# Mutating a minibinder against a DUF4357 domain-containing protein

The target is a DUF4357 domain-containing protein from Neobacillus.

Target sequence, possibly one domain of the protein: MDNIFYAVSLNGVSGSGYPKHNGFLVVKGSKFSQEITLSISNGIAELRKKLIESNILVKEENYLVLTQDYLFTSASTASSLLFGRSSNGLKEWKLSNGKTLKEVLGKN

Starting binder sequence: SEEMERDIRFLISALRFIPHKKRQLRKAIRKRRKAAGSSKEGRKLDREIRELRGQIATMESVARDLIERIEAEARAAAQ

This is the structural model for those sequences.
Amino acid sequence: MDNIFYAVSLNGVSGSGYPKHNGFLVVKGSKFSQEITLSISNGIAELRKKLIESNILVKEENYLVLTQDYLFTSASTASSLLFGRSSNGLKEWKLSNGKTLKEVLGKN
Amino acid sequence: SEEMERDIRFLISALRFIPHKKRQLRKAIRKRRKAAGSSKEGRKLDREIRELRGQIATMESVARDLIERIEAEARAAAQ
């Protein structure tokens, strides 16, 4: 059983990852939104700034690219930073068969 | 290598993701054909179709990037 989850958008934002250590690991090469909305929390905005300043997220023409695997504290933090907006990671992260993270965790 | 094995697993998973999304797209298109052209339901389906097309294109790009990465990893290992 493959437990790789994806979150993608129509504009090329793409994240791959899986739950780890009560958090959510996002894989090197994931493409994060360069834009953020006002709905994003101060904590997520500060994390974004930290990751850019440390070159873990690097600006490219259309996205921020994750240069190393990174363990986020939650799936929602990961997806919110990925999409640049408030989001529910339990619904955003999906397996290749379309099952959400919520569905996978609920079956445990 | 362990990194290349993970990349191959991600590629396989992405290649399974794409046909799943294409099936969703075909269903949405069929529903769109039944809906009145300017209806509220028709407009919701048009947005869903656009989103599915974009998600498919994005995941196809992800797969291409993985193929290139795996090829580079294989070439480096042969040196």
């Amino acid at each position: 059983m493959d437990n790789i989850f994806y979150a993608v958008s129509l504009n090329g934002v793409s994240g791959s990852g899986y739950p780890k250590h009560n958090g959510f690991l996002v894989v090197k090469g994931s493409k994060f939104s360069q834009e953020i909305t006002l709905s994003i929390s101060n904590g997520i905005a500060e994390l974004r700034k930290k990751l850019i300043e440390s070159n873990i997220l690097v600006k490219e023409e259309n996205y921020l690219v994750l240069t190393q695997d990174y363990l986020f504290t939650s799936a929602s933090t990961a997806s919110s930073l990925l999409f640049g907006r408030s989001s529910n990671g339990l619904k955003e992260w999906k397996l290749s068969n379309g099952k959400t993270l919520k569905e996978v965790l609920g079956k445990n | 290598s362990e990194e290349m094995e993970r990349d191959i697993r991600f590629l396989i998973s992405a290649l399974r993701f794409i046909p799943h999304k294409k099936r969703q797209l075909r269903k949405a298109i069929r529903k769109r054909r039944k809906a009145a052209g300017s209806s509220k339901e028709g407009r919701k389906l048009d947005r869903e179709i656009r989103e599915l097309r974009g998600q498919i294109a994005t995941m196809e790009s992800v797969a291409r990037d993985l193929i290139e990465r795996i090829e580079a990893e294989a070439r480096a290992a042969a040196q």

Every structure and every verdict on binding here comes from computational prediction, not from measurement.

1. What happens when Q55E turns an amide into a carboxylate on the binder's second helix? Predicted binding becomes far stronger than for the starting design. Gln55 rests against Val8, on a strand of the target, and Glu55 does the same. The two side chains are nearly identical in size and shape, so the main difference is the new negative charge. An electrostatic benefit is conceivable, but no salt bridge appears, and the contacts do not explain so large a gain. Q55E is carried forward into the parent sequence, the best design so far, on which each new step is built and against which it is judged.

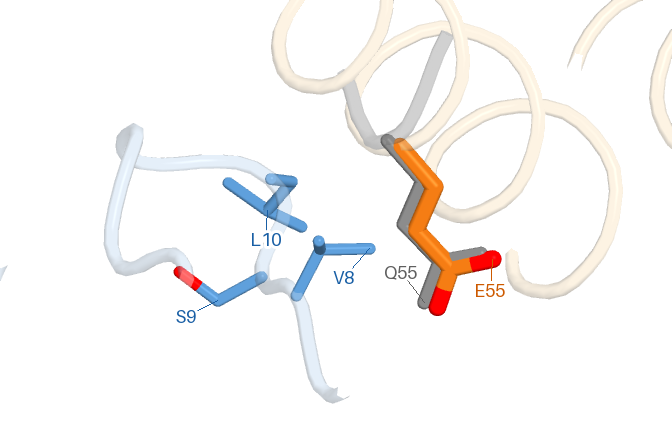
Q55E beside target Val8, Ser9 and Leu10, with the old side chain in gray, the new one in orange and the target's residues in blue. Here and below, any dashes link polar atoms that lie close in one sampled model; the text follows the consensus of the predictions, so the two can differ.

2. How does the binder respond to E55D and R69Y, both on the second helix? The pair makes predicted binding far weaker. In the parent sequence, Glu55 lies against target Val8, while Arg69 only grazes Lys28 in a target loop. The variant cannot be placed reliably on the target, so its contacts are unknown. Aspartate keeps the charge of glutamate but is one carbon shorter and may not reach Val8, while tyrosine replaces a flexible, charged chain with a stiff ring. Either mutation could be responsible, and neither is kept.

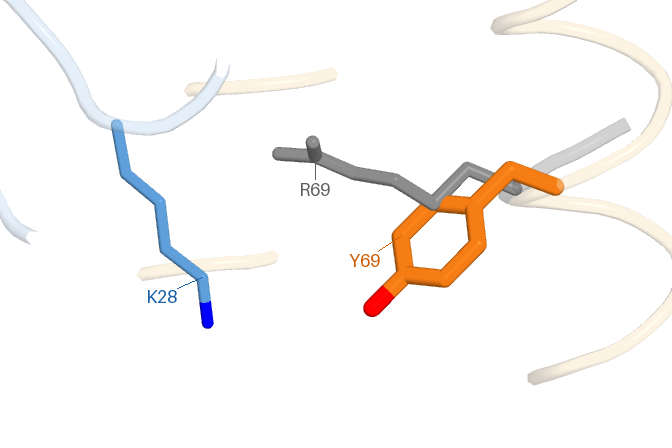
R69Y near target Lys28, with the variant laid onto the pose of the parent sequence.

3. What does T58L do, placing a larger, purely hydrophobic side chain on the second helix? Binding is predicted to be much weaker. Thr58 nestles against target Val8 and Gly12 and forms a hydrogen bond with the backbone of target Ser9. Leucine has no hydroxyl to make that bond, and it needs more room where the binder runs close to the target's main chain. Both effects plausibly matter, although the variant yields no trustworthy bound structure in which to check them. Thr58 stays.

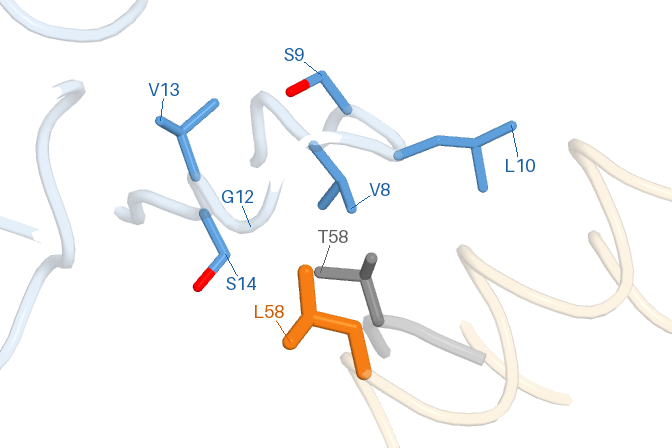
T58L among target Val8, Ser9, Leu10, Gly12, Val13 and Ser14.

4. How does T58D, a small acidic residue at the same position, compare with the parent sequence? It gives far weaker predicted binding, and its position on the target is uncertain. Aspartate is close to threonine in size, so bulk alone is unlikely to explain both results at this site. Its carboxylate cannot donate a hydrogen bond as a hydroxyl can, and it is costly to shield from water beside target Val8 and Gly12. The likely lesson is that threonine suits this spot by combining compactness, a methyl group and a neutral hydroxyl for the backbone of target Ser9. The mutation is dropped.

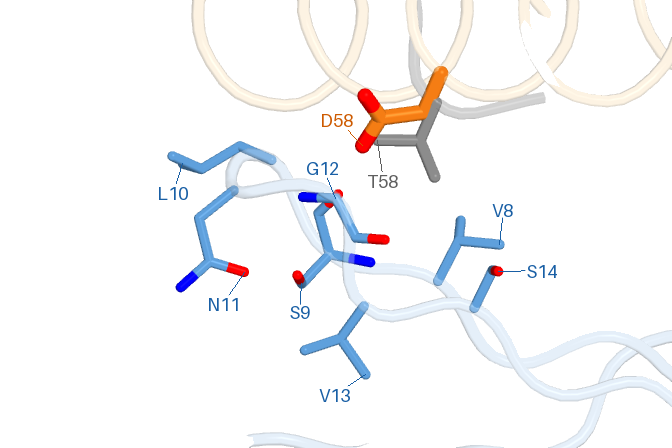
T58D with the target stretch from Val8 to Ser14, the variant overlaid on the pose of the parent sequence.

5. What follows from S13Y, which puts an aromatic ring on the first helix? Predicted binding weakens sharply. The small Ser13 fits against target Ile4 and Tyr6, whereas Tyr13 meets target Tyr6 and Ser96, and the binder shifts position. Binder Phe10 loses its packing with target Ile4 and Val27, along with the hydrogen bond from its backbone to target Tyr6. New contacts do form, from binder Arg9 to target Ile4 and from Phe10 to target Tyr6 and Gly15, but they evidently do not compensate. The ring seems too large for the space that serine occupies, and Ser13 is retained.

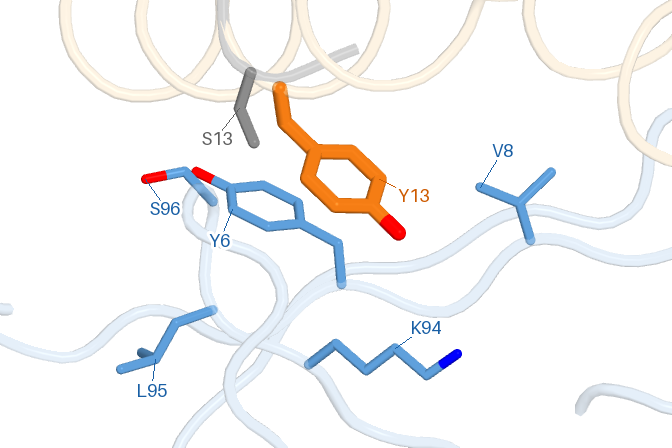
S13Y with target Tyr6, Val8, Lys94, Leu95 and Ser96, the old binder laid onto the new pose.

6. What is the effect of F10V on the first helix together with E51Y on the second? The result is much weaker predicted binding. Phe10 spans target Ile4, Ser16 and Val27, and its backbone hydrogen-bonds to target Tyr6, but Val10 merely brushes Ile4. Tyr51 settles against target Leu10, which Glu51 hardly reaches. Elsewhere, binder Thr58 gains contact with target Ser14, and binder Lys21 no longer sits near the like charge of target Lys94. Since those changes look harmless or helpful, the lost packing at position 10 is the likelier cause, though the two mutations are not tested separately. Both are discarded.

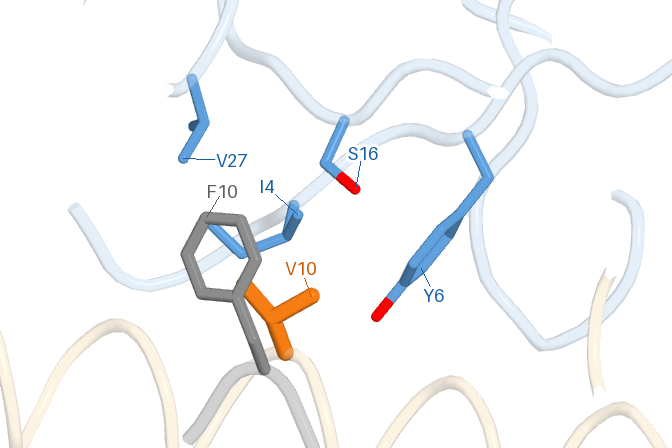
F10V facing target Ile4, Tyr6, Ser16 and Val27.

7. How does the design fare with E55Y, which trades an acid on the second helix for an aromatic ring? Far weaker binding is predicted. Glu55 leans on target Val8, and a tyrosine might seem a natural partner for that hydrophobic residue, yet no dependable complex emerges for the variant. Read alongside the first step, this suggests that packing is not all that matters at position 55, since neutral glutamine and neutral tyrosine both fall well short of glutamate. The parent sequence keeps Glu55.

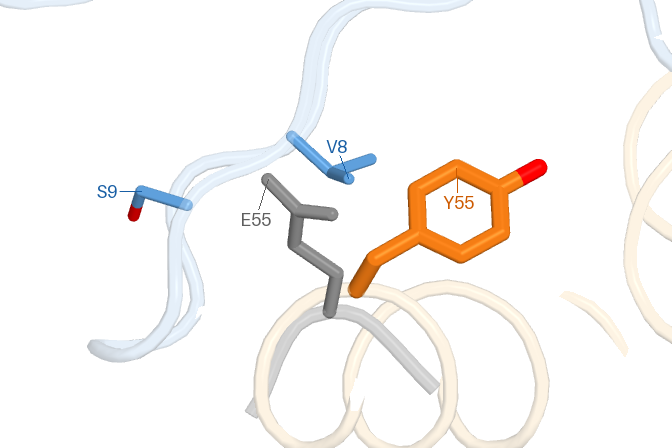
E55Y next to target Val8 and Ser9, with the variant superimposed on the pose of the parent sequence.

8. What comes of combining R9Y on the first helix with E55R on the second? Predicted binding falls far below that of the parent sequence. Arg9 makes only glancing contact with target Asp2 and Ile4, and Glu55 sits against target Val8. Where the new side chains would lie is unclear, because the variant has no reliable placement. Reversing the charge at position 55 would fit the apparent preference for glutamate, but removing a positive charge near target Asp2 could also hurt. The effects cannot be separated, and neither mutation goes forward.

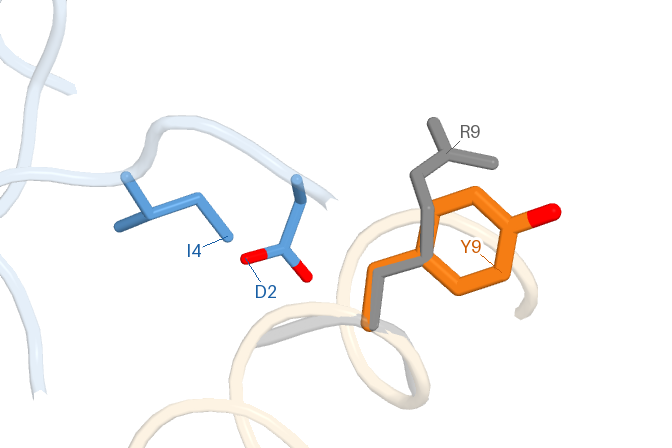
R9Y near target Asp2 and Ile4, with the variant laid onto the pose of the parent sequence.

9. What do G54I and D65E, both on the second helix, do to the design? They leave predicted binding much weaker. Gly54 lightly touches target Ser9 and Leu10, and Asp65 forms a salt bridge with target Lys31. With no credible bound arrangement for the variant, any explanation is tentative. A branched isoleucine may crowd a spot where glycine lets the helix approach the target, or the longer glutamate may spoil the geometry of the salt bridge despite keeping the charge. The parent sequence is unchanged.

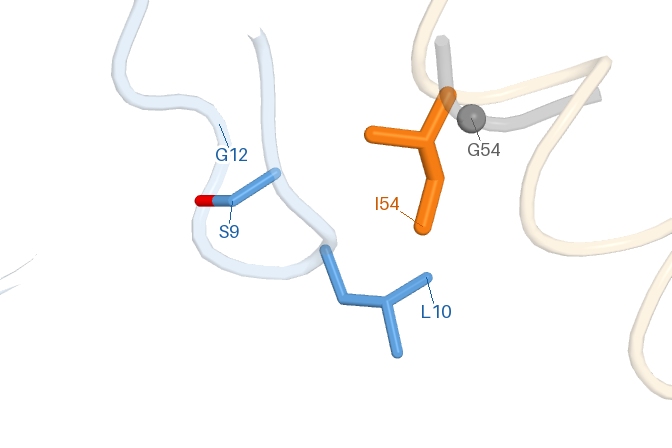
G54I alongside target Ser9, Leu10 and Gly12.

10. What happens when R6N puts a short, neutral side chain near the start of the first helix? This mutation greatly weakens predicted binding. Arg6 does two jobs, lying against target Val27 and forming a salt bridge with target Asp69. Arginine suits such a pairing because it carries a positive charge at the end of a long aliphatic stem. Asparagine has neither the charge nor the reach, so it probably gives up both interactions, though the modelled complex is too uncertain to show this. Arg6 remains.

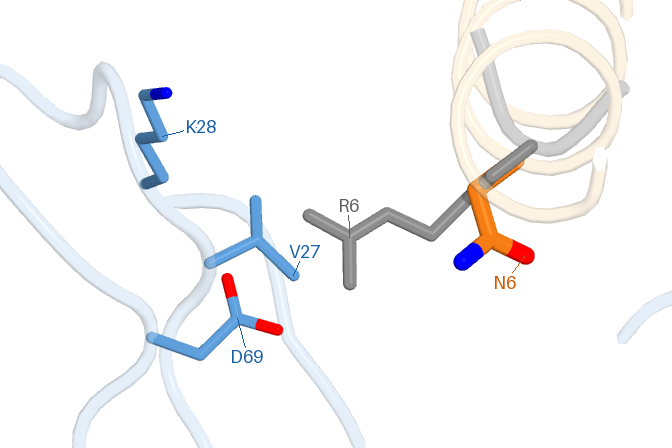
R6N with target Val27, Lys28 and Asp69, the variant overlaid on the pose of the parent sequence.

11. How does the binder respond to H20Y, a larger ring farther along the first helix? Predicted binding is stronger. His20 contacts Asn97 in a target loop, while Tyr20 covers both Asn97 and its neighbor Gly98. Glycine leaves the backbone accessible, which may offer a good resting surface for a flat ring. The second helix also engages more fully: binder Glu51 meets target Leu10, Glu55 reaches target Ser9, and Thr58 gains a hydrogen bond to the backbone of target Gly12. The benefit may therefore come partly from better seating of the whole binder. H20Y joins Q55E in the parent sequence.

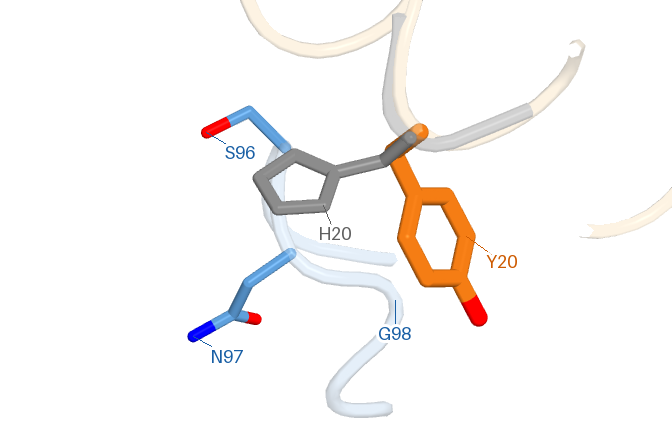
H20Y beside target Ser96, Asn97 and Gly98.

12. What does R16Y do, one helical turn before Tyr20? It makes predicted binding far weaker. Arg16 only skims target Ser96, and the variant cannot be positioned with any confidence, so the contacts offer little explanation. One possibility is that a rigid ring is hard to accommodate at this edge of the interface, where a flexible chain can bend toward solvent. A residue with little contact is not necessarily free to become anything, and the mutation is set aside.

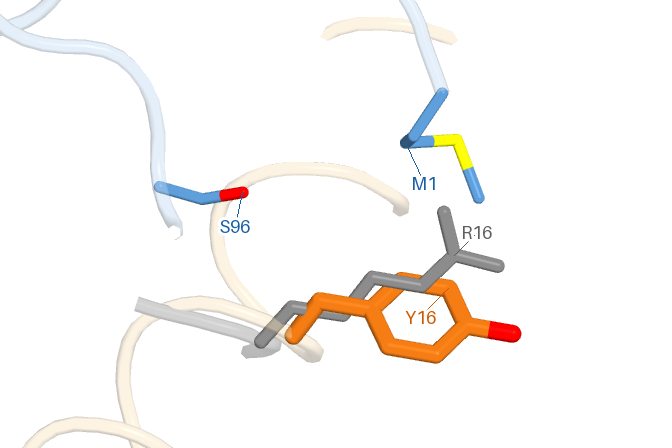
R16Y with target Met1 and Ser96.

13. What results from making F10I and P19E together on the first helix? Stronger binding is predicted. Ile10 keeps the contacts of Phe10 with target Ile4 and Val27, as well as the hydrogen bond from its backbone to target Tyr6, and it packs against Tyr6 in place of target Ser16. Binder Arg9 now meets target Met1 and binder Ala14 rests on Tyr6, while binder Ser13 leaves Ile4 and binder Lys21 is no longer close to target Lys94. Position 19 has no lasting contact with the target before or after, but proline disrupts helices, so glutamate may help by making the helix more regular. Either mutation could account for the gain, and both enter the parent sequence.

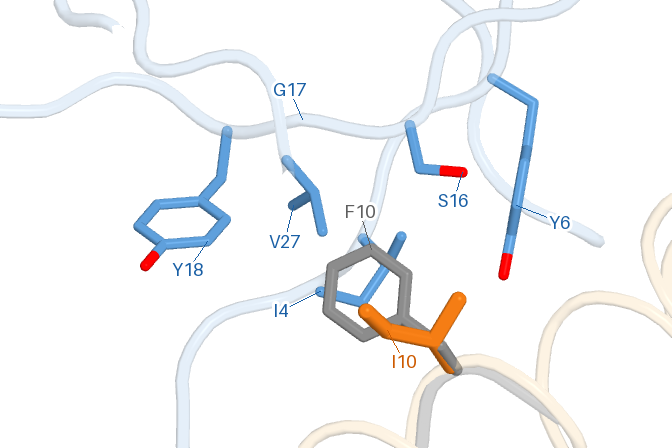
F10I among target Ile4, Tyr6, Ser16, Gly17, Tyr18 and Val27.

14. What is the effect of R16E, a charge reversal on the first helix? Predicted binding is essentially unchanged. Glu16 forms a hydrogen bond with target Ser96, which Arg16 scarcely touches. A bond at the rim of an interface competes with water, which may be why it brings no clear benefit. Position 16 thus appears to accept a flexible polar chain of either charge, although it did not accept tyrosine. The parent sequence keeps Arg16.

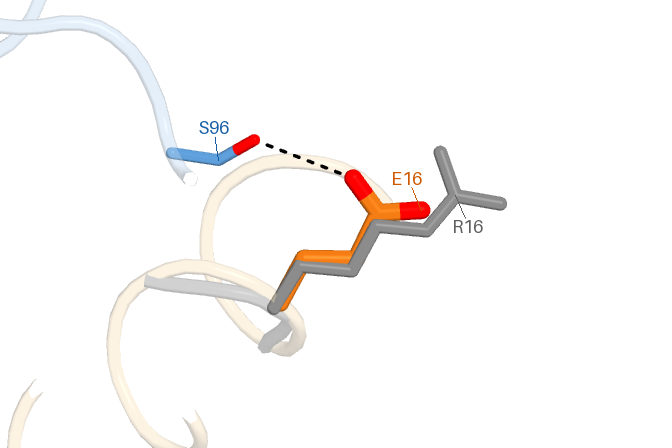
R16E next to target Ser96.

15. How does the design fare with S38G, in a loop of the binder? Predicted binding stays about the same. Neither Ser38 nor Gly38 makes any persistent contact with the target. Glycine gives a backbone more freedom, but in this loop, away from the interface, that seems to matter little. The mutation is not carried forward.

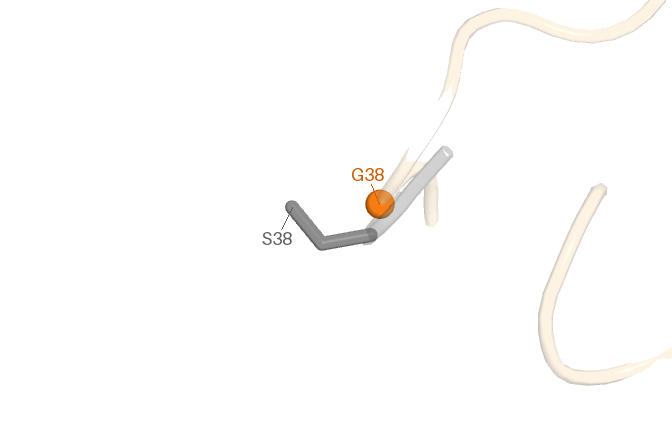
S38G, with no target residue close enough to be drawn.

16. What follows from I10Y on the first helix combined with E55Q on the second? Predicted binding turns far weaker. Tyr10 still touches target Ile4 and Val27 and keeps its backbone hydrogen bond to target Tyr6, but it no longer packs against that residue. Gln55 holds on to target Val8 and loses target Ser9. Binder Arg6, Arg9 and Ala14 lose their packing with target Val27, Met1 and Tyr6, respectively, and binder Lys21 again approaches the like charge of target Lys94. E55Q undoes the large gain of the first step and probably contributes, so the share due to Tyr10 is unknown. Neither mutation is kept.

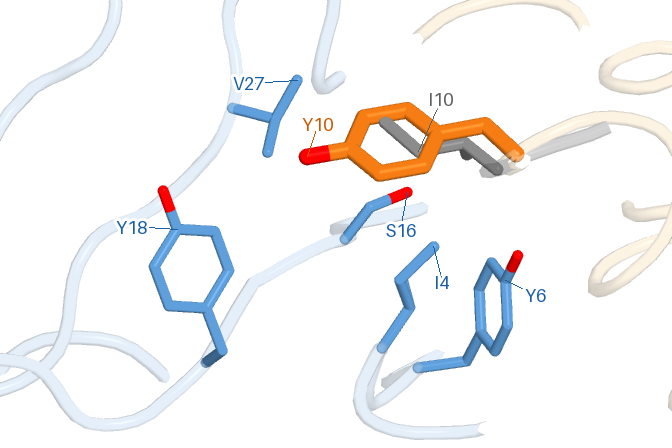
I10Y facing target Ile4, Tyr6, Ser16, Tyr18 and Val27.

17. What happens when R16E on the first helix is paired with E68A on the second? Predicted binding is roughly level with that of the parent sequence. Glu16 again replaces a faint contact with a hydrogen bond to target Ser96, and position 68 has no consistent target contact as either glutamate or alanine. Because R16E alone makes little difference, E68A appears to be close to neutral too. The parent sequence stands.

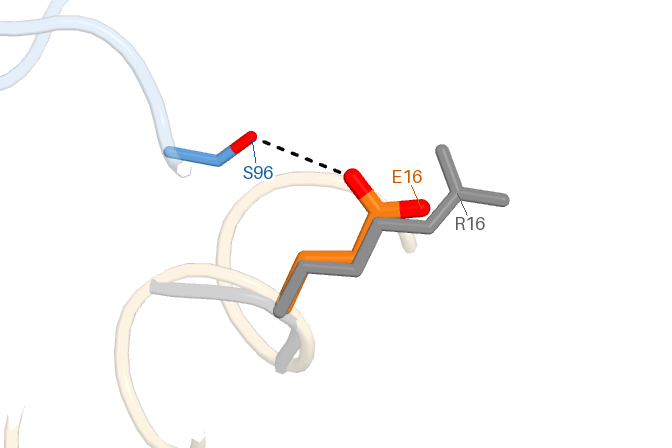
R16E shown with target Ser96.

The best design overall comes from step 13. It carries F10I, P19E, H20Y and Q55E, and its predicted binding is far stronger than that of the starting binder, with a confidently modelled interface.

Final binder sequence: SEEMERDIRILISALRFIEYKKRQLRKAIRKRRKAAGSSKEGRKLDREIRELRGEIATMESVARDLIERIEAEARAAAQ

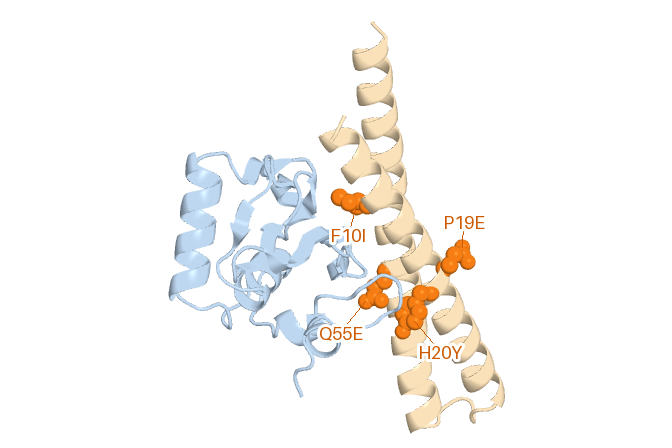
The whole final complex, with the target in pale blue, the binder in pale orange and the side chains changed by F10I, P19E, H20Y and Q55E as orange spheres.

Against this target, the predictions favor two helices fitted closely over the strand residues Tyr6 and Val8. On the first helix, binder Ile10, Ser13, Ala14 and Phe17 gather around target Tyr6. Position 10 appears to need a hydrophobic side chain that reaches target Ile4 and Val27, as isoleucine and phenylalanine do, while position 13 seems to need a small one. On either side, the predictions favor a long, positive Arg6 for target Val27 and Asp69, and an aromatic Tyr20 over target Asn97 and Gly98.

On the second helix, they favor glutamate at position 55, against target Val8 and Ser9, and threonine at position 58, hydrogen-bonded to the backbone of target Ser9 and Gly12. Binder Met59 covers target Tyr6 and Val8, binder Asp65 pairs with target Lys31, and binder Arg69 bonds to the backbone of target Lys28, although no step isolates their contributions.

The predictions argue against tyrosine at binder positions 13, 16 and 55, against leucine or aspartate in place of Thr58, and against shortening Arg6 to a neutral asparagine.